# Editing a minibinder against a PqqD family protein

The target was a PqqD family protein from *Planctobacterium marinum*.

Target sequence: MGLVRQHNMENYNIALHSIVTHSGDHIASELDNEVVMMSIEQGEYYGLGRIGSAIWRLIAEPTKVEDVVSHLTGVYNVSFNQCQEETLAFIQHLNDKGLILICD

Starting binder sequence: NPFAAASANGPNSPYALQSGPMSPEMLRLLRRLVRLMKKGDKSEAEVREQVARLRELLRQIRDARRAAQ

A model of the two together, with the target as the first chain:
Amino acid sequence: MGLVRQHNMENYNIALHSIVTHSGDHIASELDNEVVMMSIEQGEYYGLGRIGSAIWRLIAEPTKVEDVVSHLTGVYNVSFNQCQEETLAFIQHLNDKGLILICD
Amino acid sequence: NPFAAASANGPNSPYALQSGPMSPEMLRLLRRLVRLMKKGDKSEAEVREQVARLRELLRQIRDARRAAQ
């Protein structure tokens, strides 16, 4: 029997095959279509830009990073390589802040 | 096209993971909202009021940060 493990790990390297979703350790709200997240534990808020907010909404359910990149390139005029590089870096930042879980 | 904007790491980045400390008042409001939502003992009006207060404080922080850029 296989178990899907969801975890947040410091220094975990996010890749295109990684499946990610919200950690649930935060409260999110929108201000003019931009997401703001708040962590009681950290005592901090996190503001996202337009693309960061779109990514955040896409990963409300477990989603493969490659599928996030494919969605963004299908909606916006951006090269796959640029979108991949920037999206991976952004999702890595979310993981470093404990805002997402990685599903094994 | 938001990807045509500034670099991914700048203050105008479309990814813009900006962070900062919440004030004691914001934390108190947020803790109360979470408590009301968890217990299921909430009136629609009270929840709406707390959300509105929190959103206004967040808007003020965003506006202050944008003015300082």
């Amino acid at each position: 029997m296989g178990l899907v493990r969801q975890h947040n790990m410091e220094n975990y390297n996010i890749a295109l095959h990684s499946i990610v979703t919200h950690s649930g350790d935060h409260i999110a709200s929108e201000l003019d279509n931009e997401v703001v997240m708040m962590s009681i534990e950290q005592g901090e808020y996190y503001g996202l830009g337009r693309i960061g907010s779109a990514i955040w909404r896409l990963i409300a359910e477990p989603t493969k990073v490659e599928d996030v990149v494919s969605h963004l390139t299908g909606v916006y005029n951006v090269s796959f390589n640029q979108c991949q590089e920037e999206t991976l870096a952004f999702i890595q930042h979310l993981n470093d802040k404990g805002l997402i879980l990685i599903c094994d | 096209n938001p990807f045509a904007a500034a670099s991914a790491n700048g203050p105008n980045s479309p990814y813009a993971l900006q962070s900062g400390p919440m004030s004691p008042e914001m934390l108190r409001l947020l803790r109360r909202l979470v408590r009301l939502m968890k217990k299921g003992d909430k009136s629609e009006a009270e929840v709406r009021e707390q959300v509105a207060r929190l959103r206004e404080l967040l808007r003020q922080i965003r506006d202050a940060r944008r003015a300082a850029q």

Nothing here was measured; every structure and outcome was predicted.

## Step 1: Y15H and R31F

In the starting binder, the first template, loop residue Y15 touched target I51, I55, E86 and F90 and hydrogen-bonded to T87 and G49. Binder R31, in the first helix, touched target I40. The model suggested that Y15H with R31F lowered affinity, so both were dropped. No reliable pose emerged to explain why.

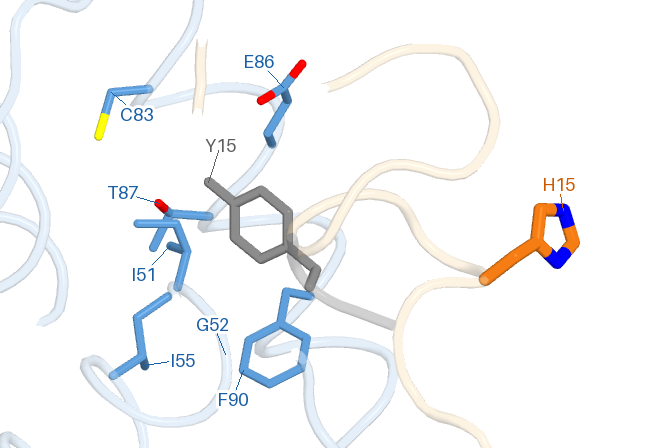
Y15H laid onto the earlier pose, with the old side chain gray, the new one orange and target residues including I51, T87 and F90 blue. The close-ups each come from a single predicted structure, whose polar contacts are dashed; only those that persist from model to model count as bonds in the text.

## Step 2: L17V and Q18I

On the binder's strand, L17 touched target Y46, L48, H93 and L94, while Q18 paired with the backbone of target G47. Together, L17V and Q18I seemed inconsequential for predicted binding and were not kept. V17 traded target L94 for F90, and I18 retained the backbone bond, which needs no particular side chain.

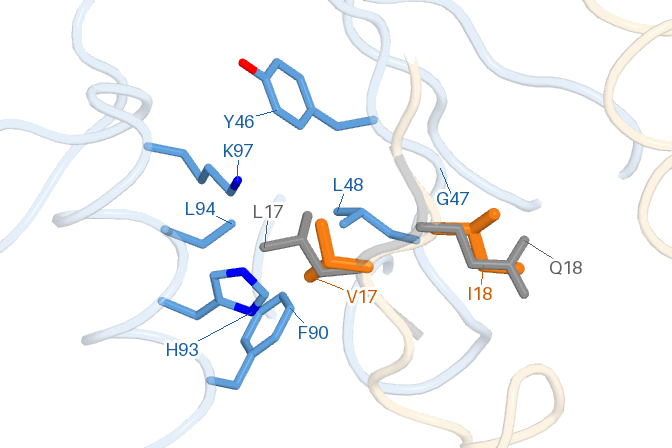
L17V and Q18I beside target G47, L48, F90 and H93.

## Step 3: A16V and S19L

Binder loop residue A16 only grazed target G47, L48 and G49, while strand residue S19 rested on target Y46. Against the template, A16V with S19L was predicted to give a poorer binder and was discarded. The pose was too uncertain to implicate either edit.

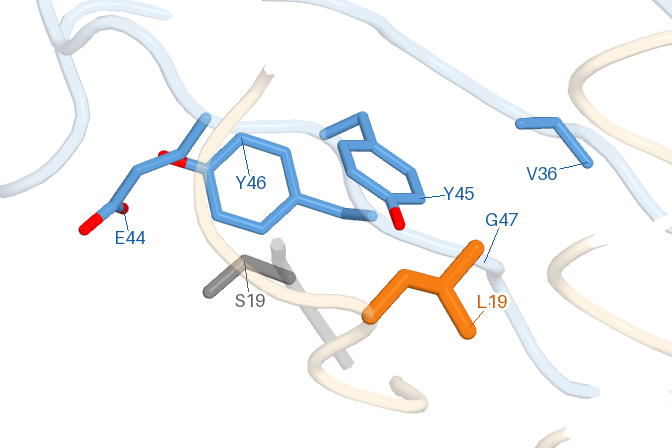
S19L near target E44, Y45 and Y46.

## Step 4: N1D

Binder N1 touched target N77 and hydrogen-bonded to its backbone. The model suggested that N1D left affinity about where it was, and the template stood. D1 merely brushed target Y76 and N77, and binder F3 lost target C83, so these contacts probably contributed little.

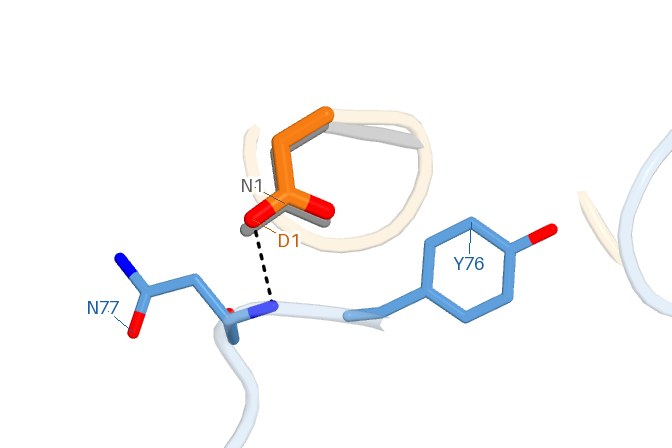
N1D beside target Y76 and N77.

## Step 5: L17F and G20N

Binder L17 occupied the patch around target L48 and L94, and G20 paired with the backbone of target Y45. In the template, L17F with G20N appeared neutral for modelled binding and was not adopted. F17 also reached target F90, K97 and L99, and N20 leaned on target Y45. Losses elsewhere, including binder Y15's bond to target G49, may have offset these gains.

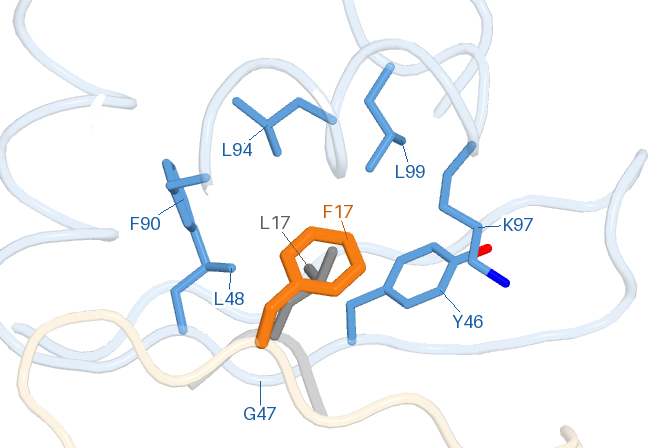
L17F among target L48, F90, K97 and L99.

## Step 6: Y15F and L30K

Binder Y15 hydrogen-bonded to target T87, and first-helix L30 lay against target I27, M38 and I40. Y15F with L30K was predicted to weaken the binder, so neither was kept. F15 lost target T87, while K30 bonded to the backbone of target I40 but left I27 and M38. Lysine plausibly suited that hydrophobic patch poorly, although its effect was not isolated.

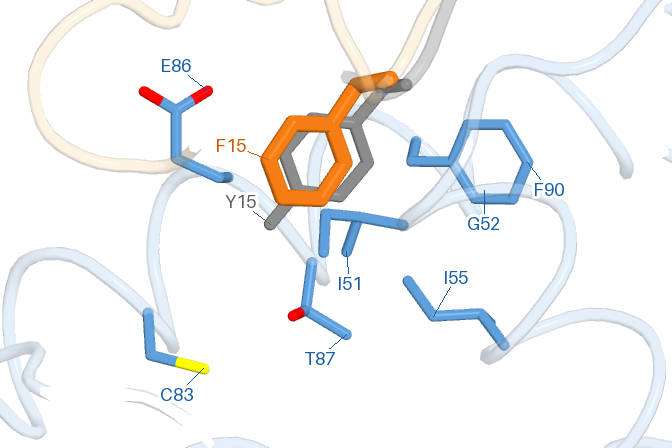
Y15F near target I51, T87 and F90.

## Step 7: Y15L and L27N

Binder Y15 sat among target I51, T87 and F90, whereas first-helix L27 hardly reached target I40 and G43. The model suggested that Y15L with L27N left affinity essentially unchanged, and the template stayed. L15 kept the hydrophobic contacts but lost target T87, implying that this hydrogen bond was dispensable, perhaps helped by new contacts from binder F3 and A6 to target E86.

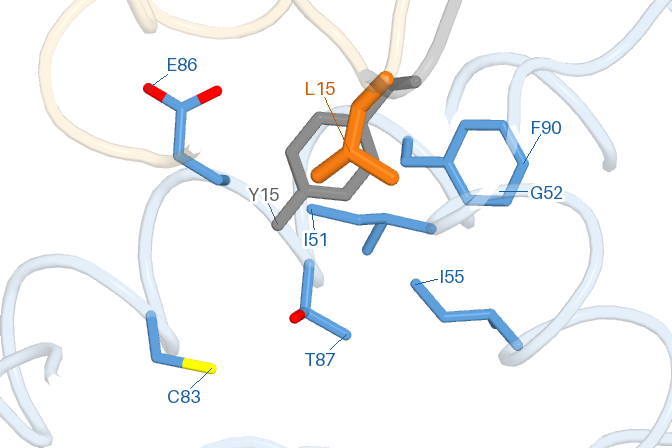
Y15L among target I51, I55, E86 and F90.

## Step 8: S19P

Binder S19 lay against target Y46. S19P seemed inconsequential for computed binding and was not retained. Proline kept that contact and was perhaps tolerated because serine had made no backbone hydrogen bond to the target.

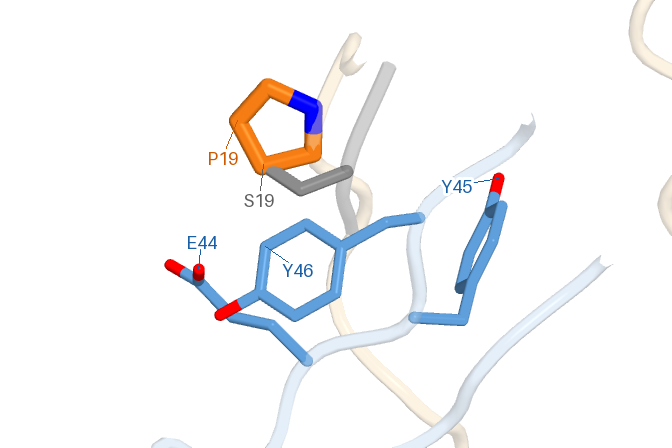
S19P beside target Y45 and Y46.

## Step 9: Y15W and L17I

Binder Y15 contacted target I51, I55, E86, T87 and F90, and L17 covered the neighbouring patch around target L48. Y15W with L17I was predicted to make a better binder, which became the template. W15 lost tyrosine's hydrogen bonds and its contact with target F90, which I17 picked up. The larger ring and branched isoleucine may have fitted this surface better, but neither could be credited alone.

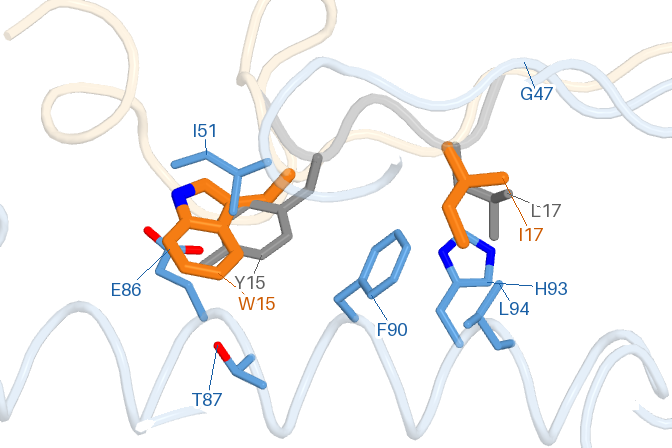
Y15W and L17I with target I51, E86, F90 and H93.

## Step 10: R31F and L58I

Binder R31 touched target I40, and L58, in the second helix, touched target V36 and M38. The model suggested that R31F with L58I reduced affinity, and both were rejected. The new residues kept the same partners, so the contacts did not explain the decline.

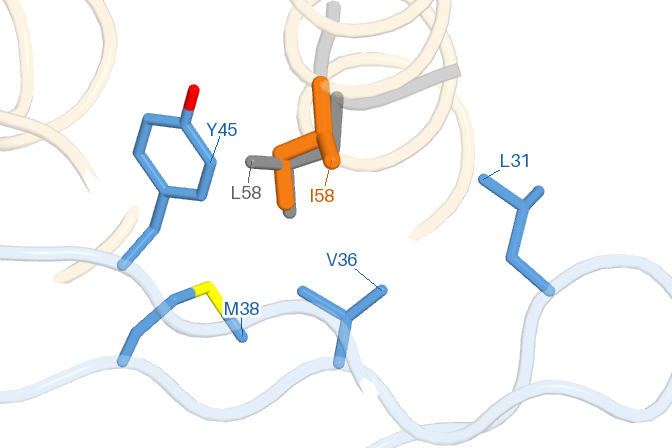
L58I near target L31, V36 and M38.

## Step 11: W15K and R59H

Binder W15 lay against target I51, I55, E86 and T87, while second-helix R59 formed a salt bridge with target D32. W15K with R59H seemed unfavorable to predicted binding, and the template held. K15 formed a salt bridge with target E86 but abandoned its other partners, and H59 exchanged its predecessor's bridge for contact with target L31. Either lost hydrophobic burial or the lost bridge could have been responsible.

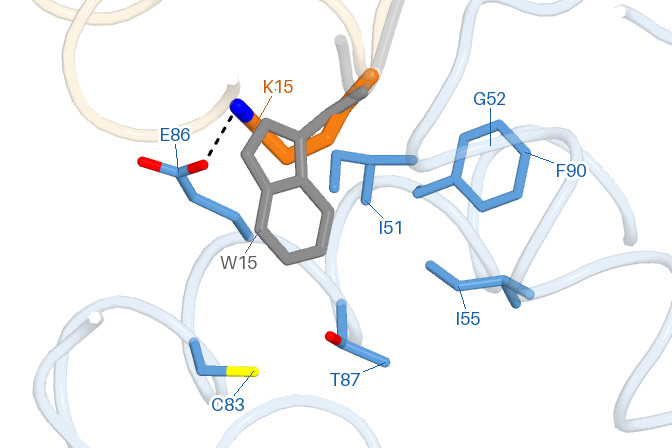
W15K near target I51, I55 and E86.

## Step 12: I17L and R55E

Binder I17 touched target Y46, L48, F90, H93 and L94. Second-helix R55 hydrogen-bonded to target S29 and E30 and touched L31. I17L with R55E was predicted to leave the binder about unchanged and was set aside. L17 kept the same partners and E55 still bonded to target S29, which may have sufficed.

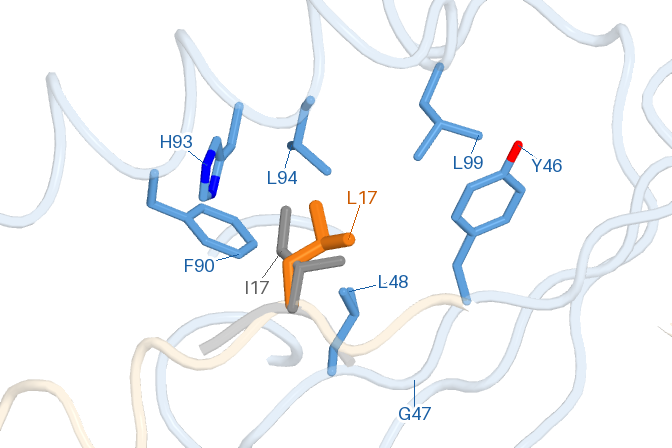
I17L among target L48, F90, H93 and L94.

## Step 13: Q18W

Binder Q18 held target G47 through the backbone alone. The model suggested that Q18W left affinity far higher than before, and it entered the template. W18 preserved that bond while settling against target V36, Y45 and G47. Its broad ring probably buried hydrophobic surface that neither glutamine nor the isoleucine of step 2 had covered.

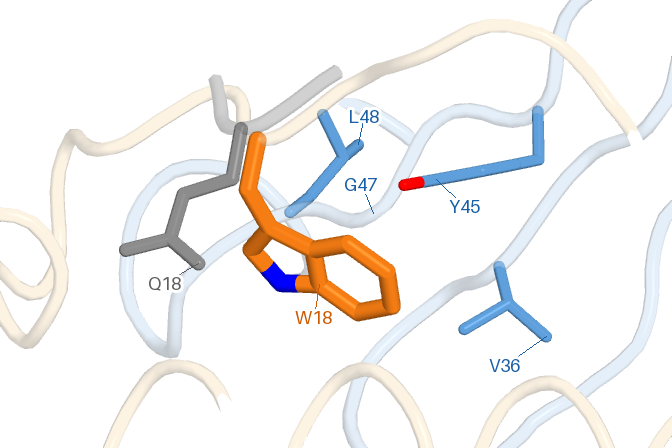
Q18W beside target V36, Y45 and G47.

## Step 14: R55E and L58K

Binder R55 hydrogen-bonded to target S29 and the E30 backbone, while L58 touched target V36, M38 and Y45. R55E with L58K appeared favorable to modelled binding, and both were carried forward. E55 made no lasting contact, but K58 took over the bond to target E30 and touched L31. Binder M37, L54 and L57 gained target I27, S29 and M38, respectively, suggesting that the pair let the helices resettle.

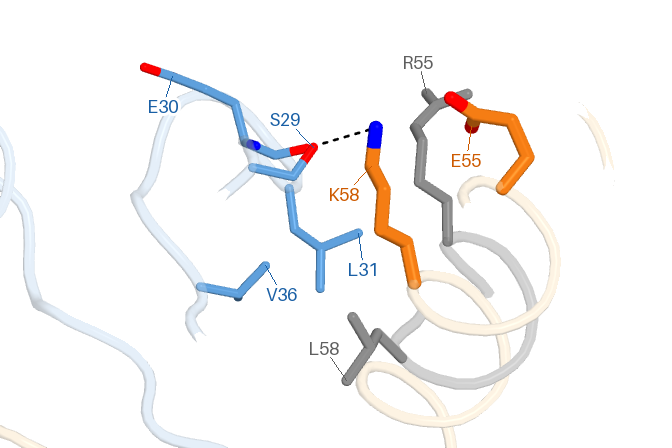
L58K and R55E near target S29, E30 and L31, with the old binder laid onto the new pose.

## Step 15: L30F and I61M

Binder L30 nestled against target I27, M38, S39 and I40, and second-helix I61 against target M38 and Y45. L30F with I61M was predicted to give a far poorer binder and was discarded. No dependable pose remained, so crowding around target M38 was only a possible explanation.

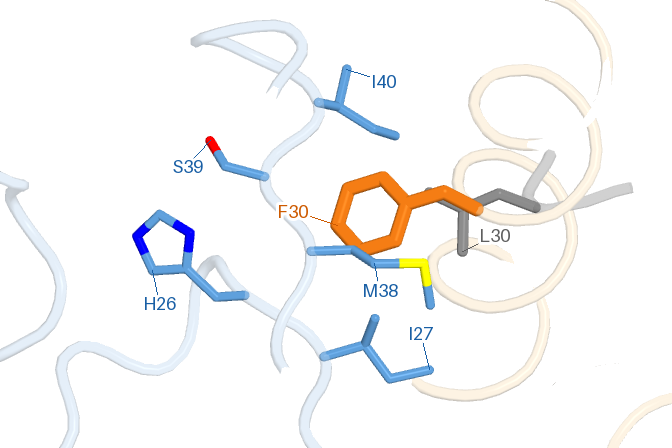
L30F near target I27, M38 and I40.

## Step 16: I17D and K58E

Binder I17 touched target L48, F90, H93, L94 and K97, and K58 bonded to the backbone of target E30. The model suggested that I17D with K58E left affinity far lower, so the template stood. D17 had no stable contact, and E58 switched to target S29. A carboxylate probably suited the largely hydrophobic patch badly, though the charge reversal at binder position 58 may also have mattered.

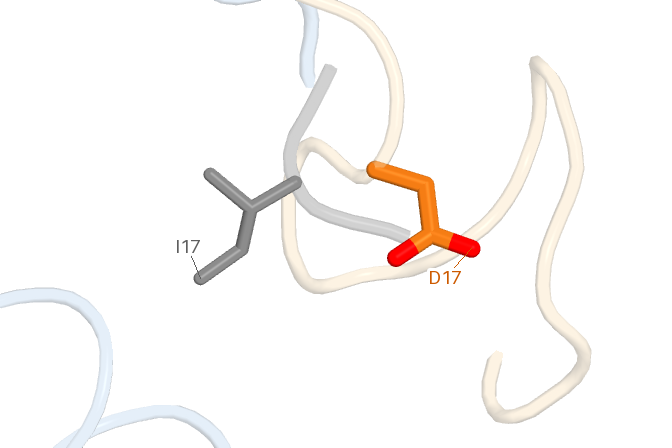
I17D, with the old binder laid onto the new pose.

## Step 17: I17L

Binder I17 again started against target L48, F90, H93, L94 and K97. Alone, I17L seemed strongly unfavorable to predicted binding and was rejected. L17 kept all those partners, but among other shifts, binder W18 lost target V36 and binder M37 lost target I27. Since leucine had been tolerated in step 12, the preference for isoleucine may have depended on the neighbouring tryptophan or the resettled helices.

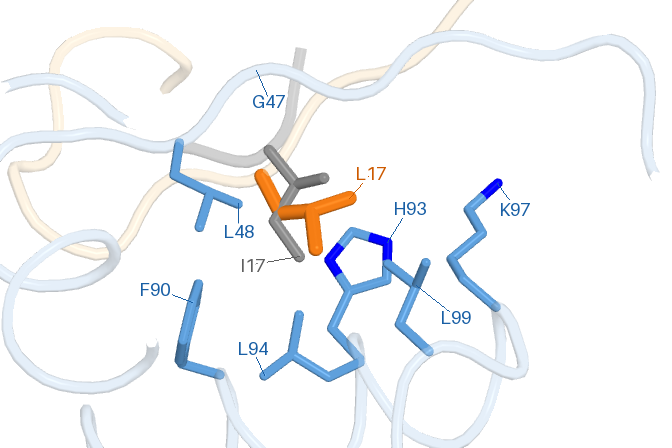
I17L among target L48, F90, L94 and K97.

## The final design and what the target wants

The best design came from step 14. It carried Y15W, L17I, Q18W, R55E and L58K and was predicted to bind far better than the start, with a confidently modelled interface.

Final binder sequence: NPFAAASANGPNSPWAIWSGPMSPEMLRLLRRLVRLMKKGDKSEAEVREQVARLEELKRQIRDARRAAQ

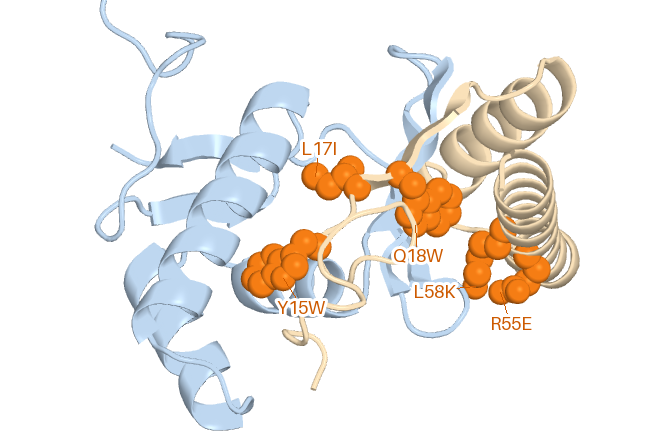
The final complex, with the target pale blue, the binder pale orange and side chains that differed from the start as orange spheres.

The predictions favored a binder strand paired with the backbone of target Y45 and G47, with hydrophobic side chains along and beside it. Tryptophan at binder position 18, covering target V36 and Y45, gave the clearest gain. Position 15 suited a large hydrophobic residue against target I51 and I55. Position 17, facing target L48, F90 and L94, accepted several hydrophobic residues early but strongly preferred isoleucine to leucine in the final setting.

On the helices, the predictions favored keeping binder L30 and I61 around target M38, and combining E55 with a K58 that reached the backbone of target E30. On the evidence of paired edits only, they argued against charge at binder positions 15, 17 and 30, phenylalanine at 30 or 31, and glutamate at 58.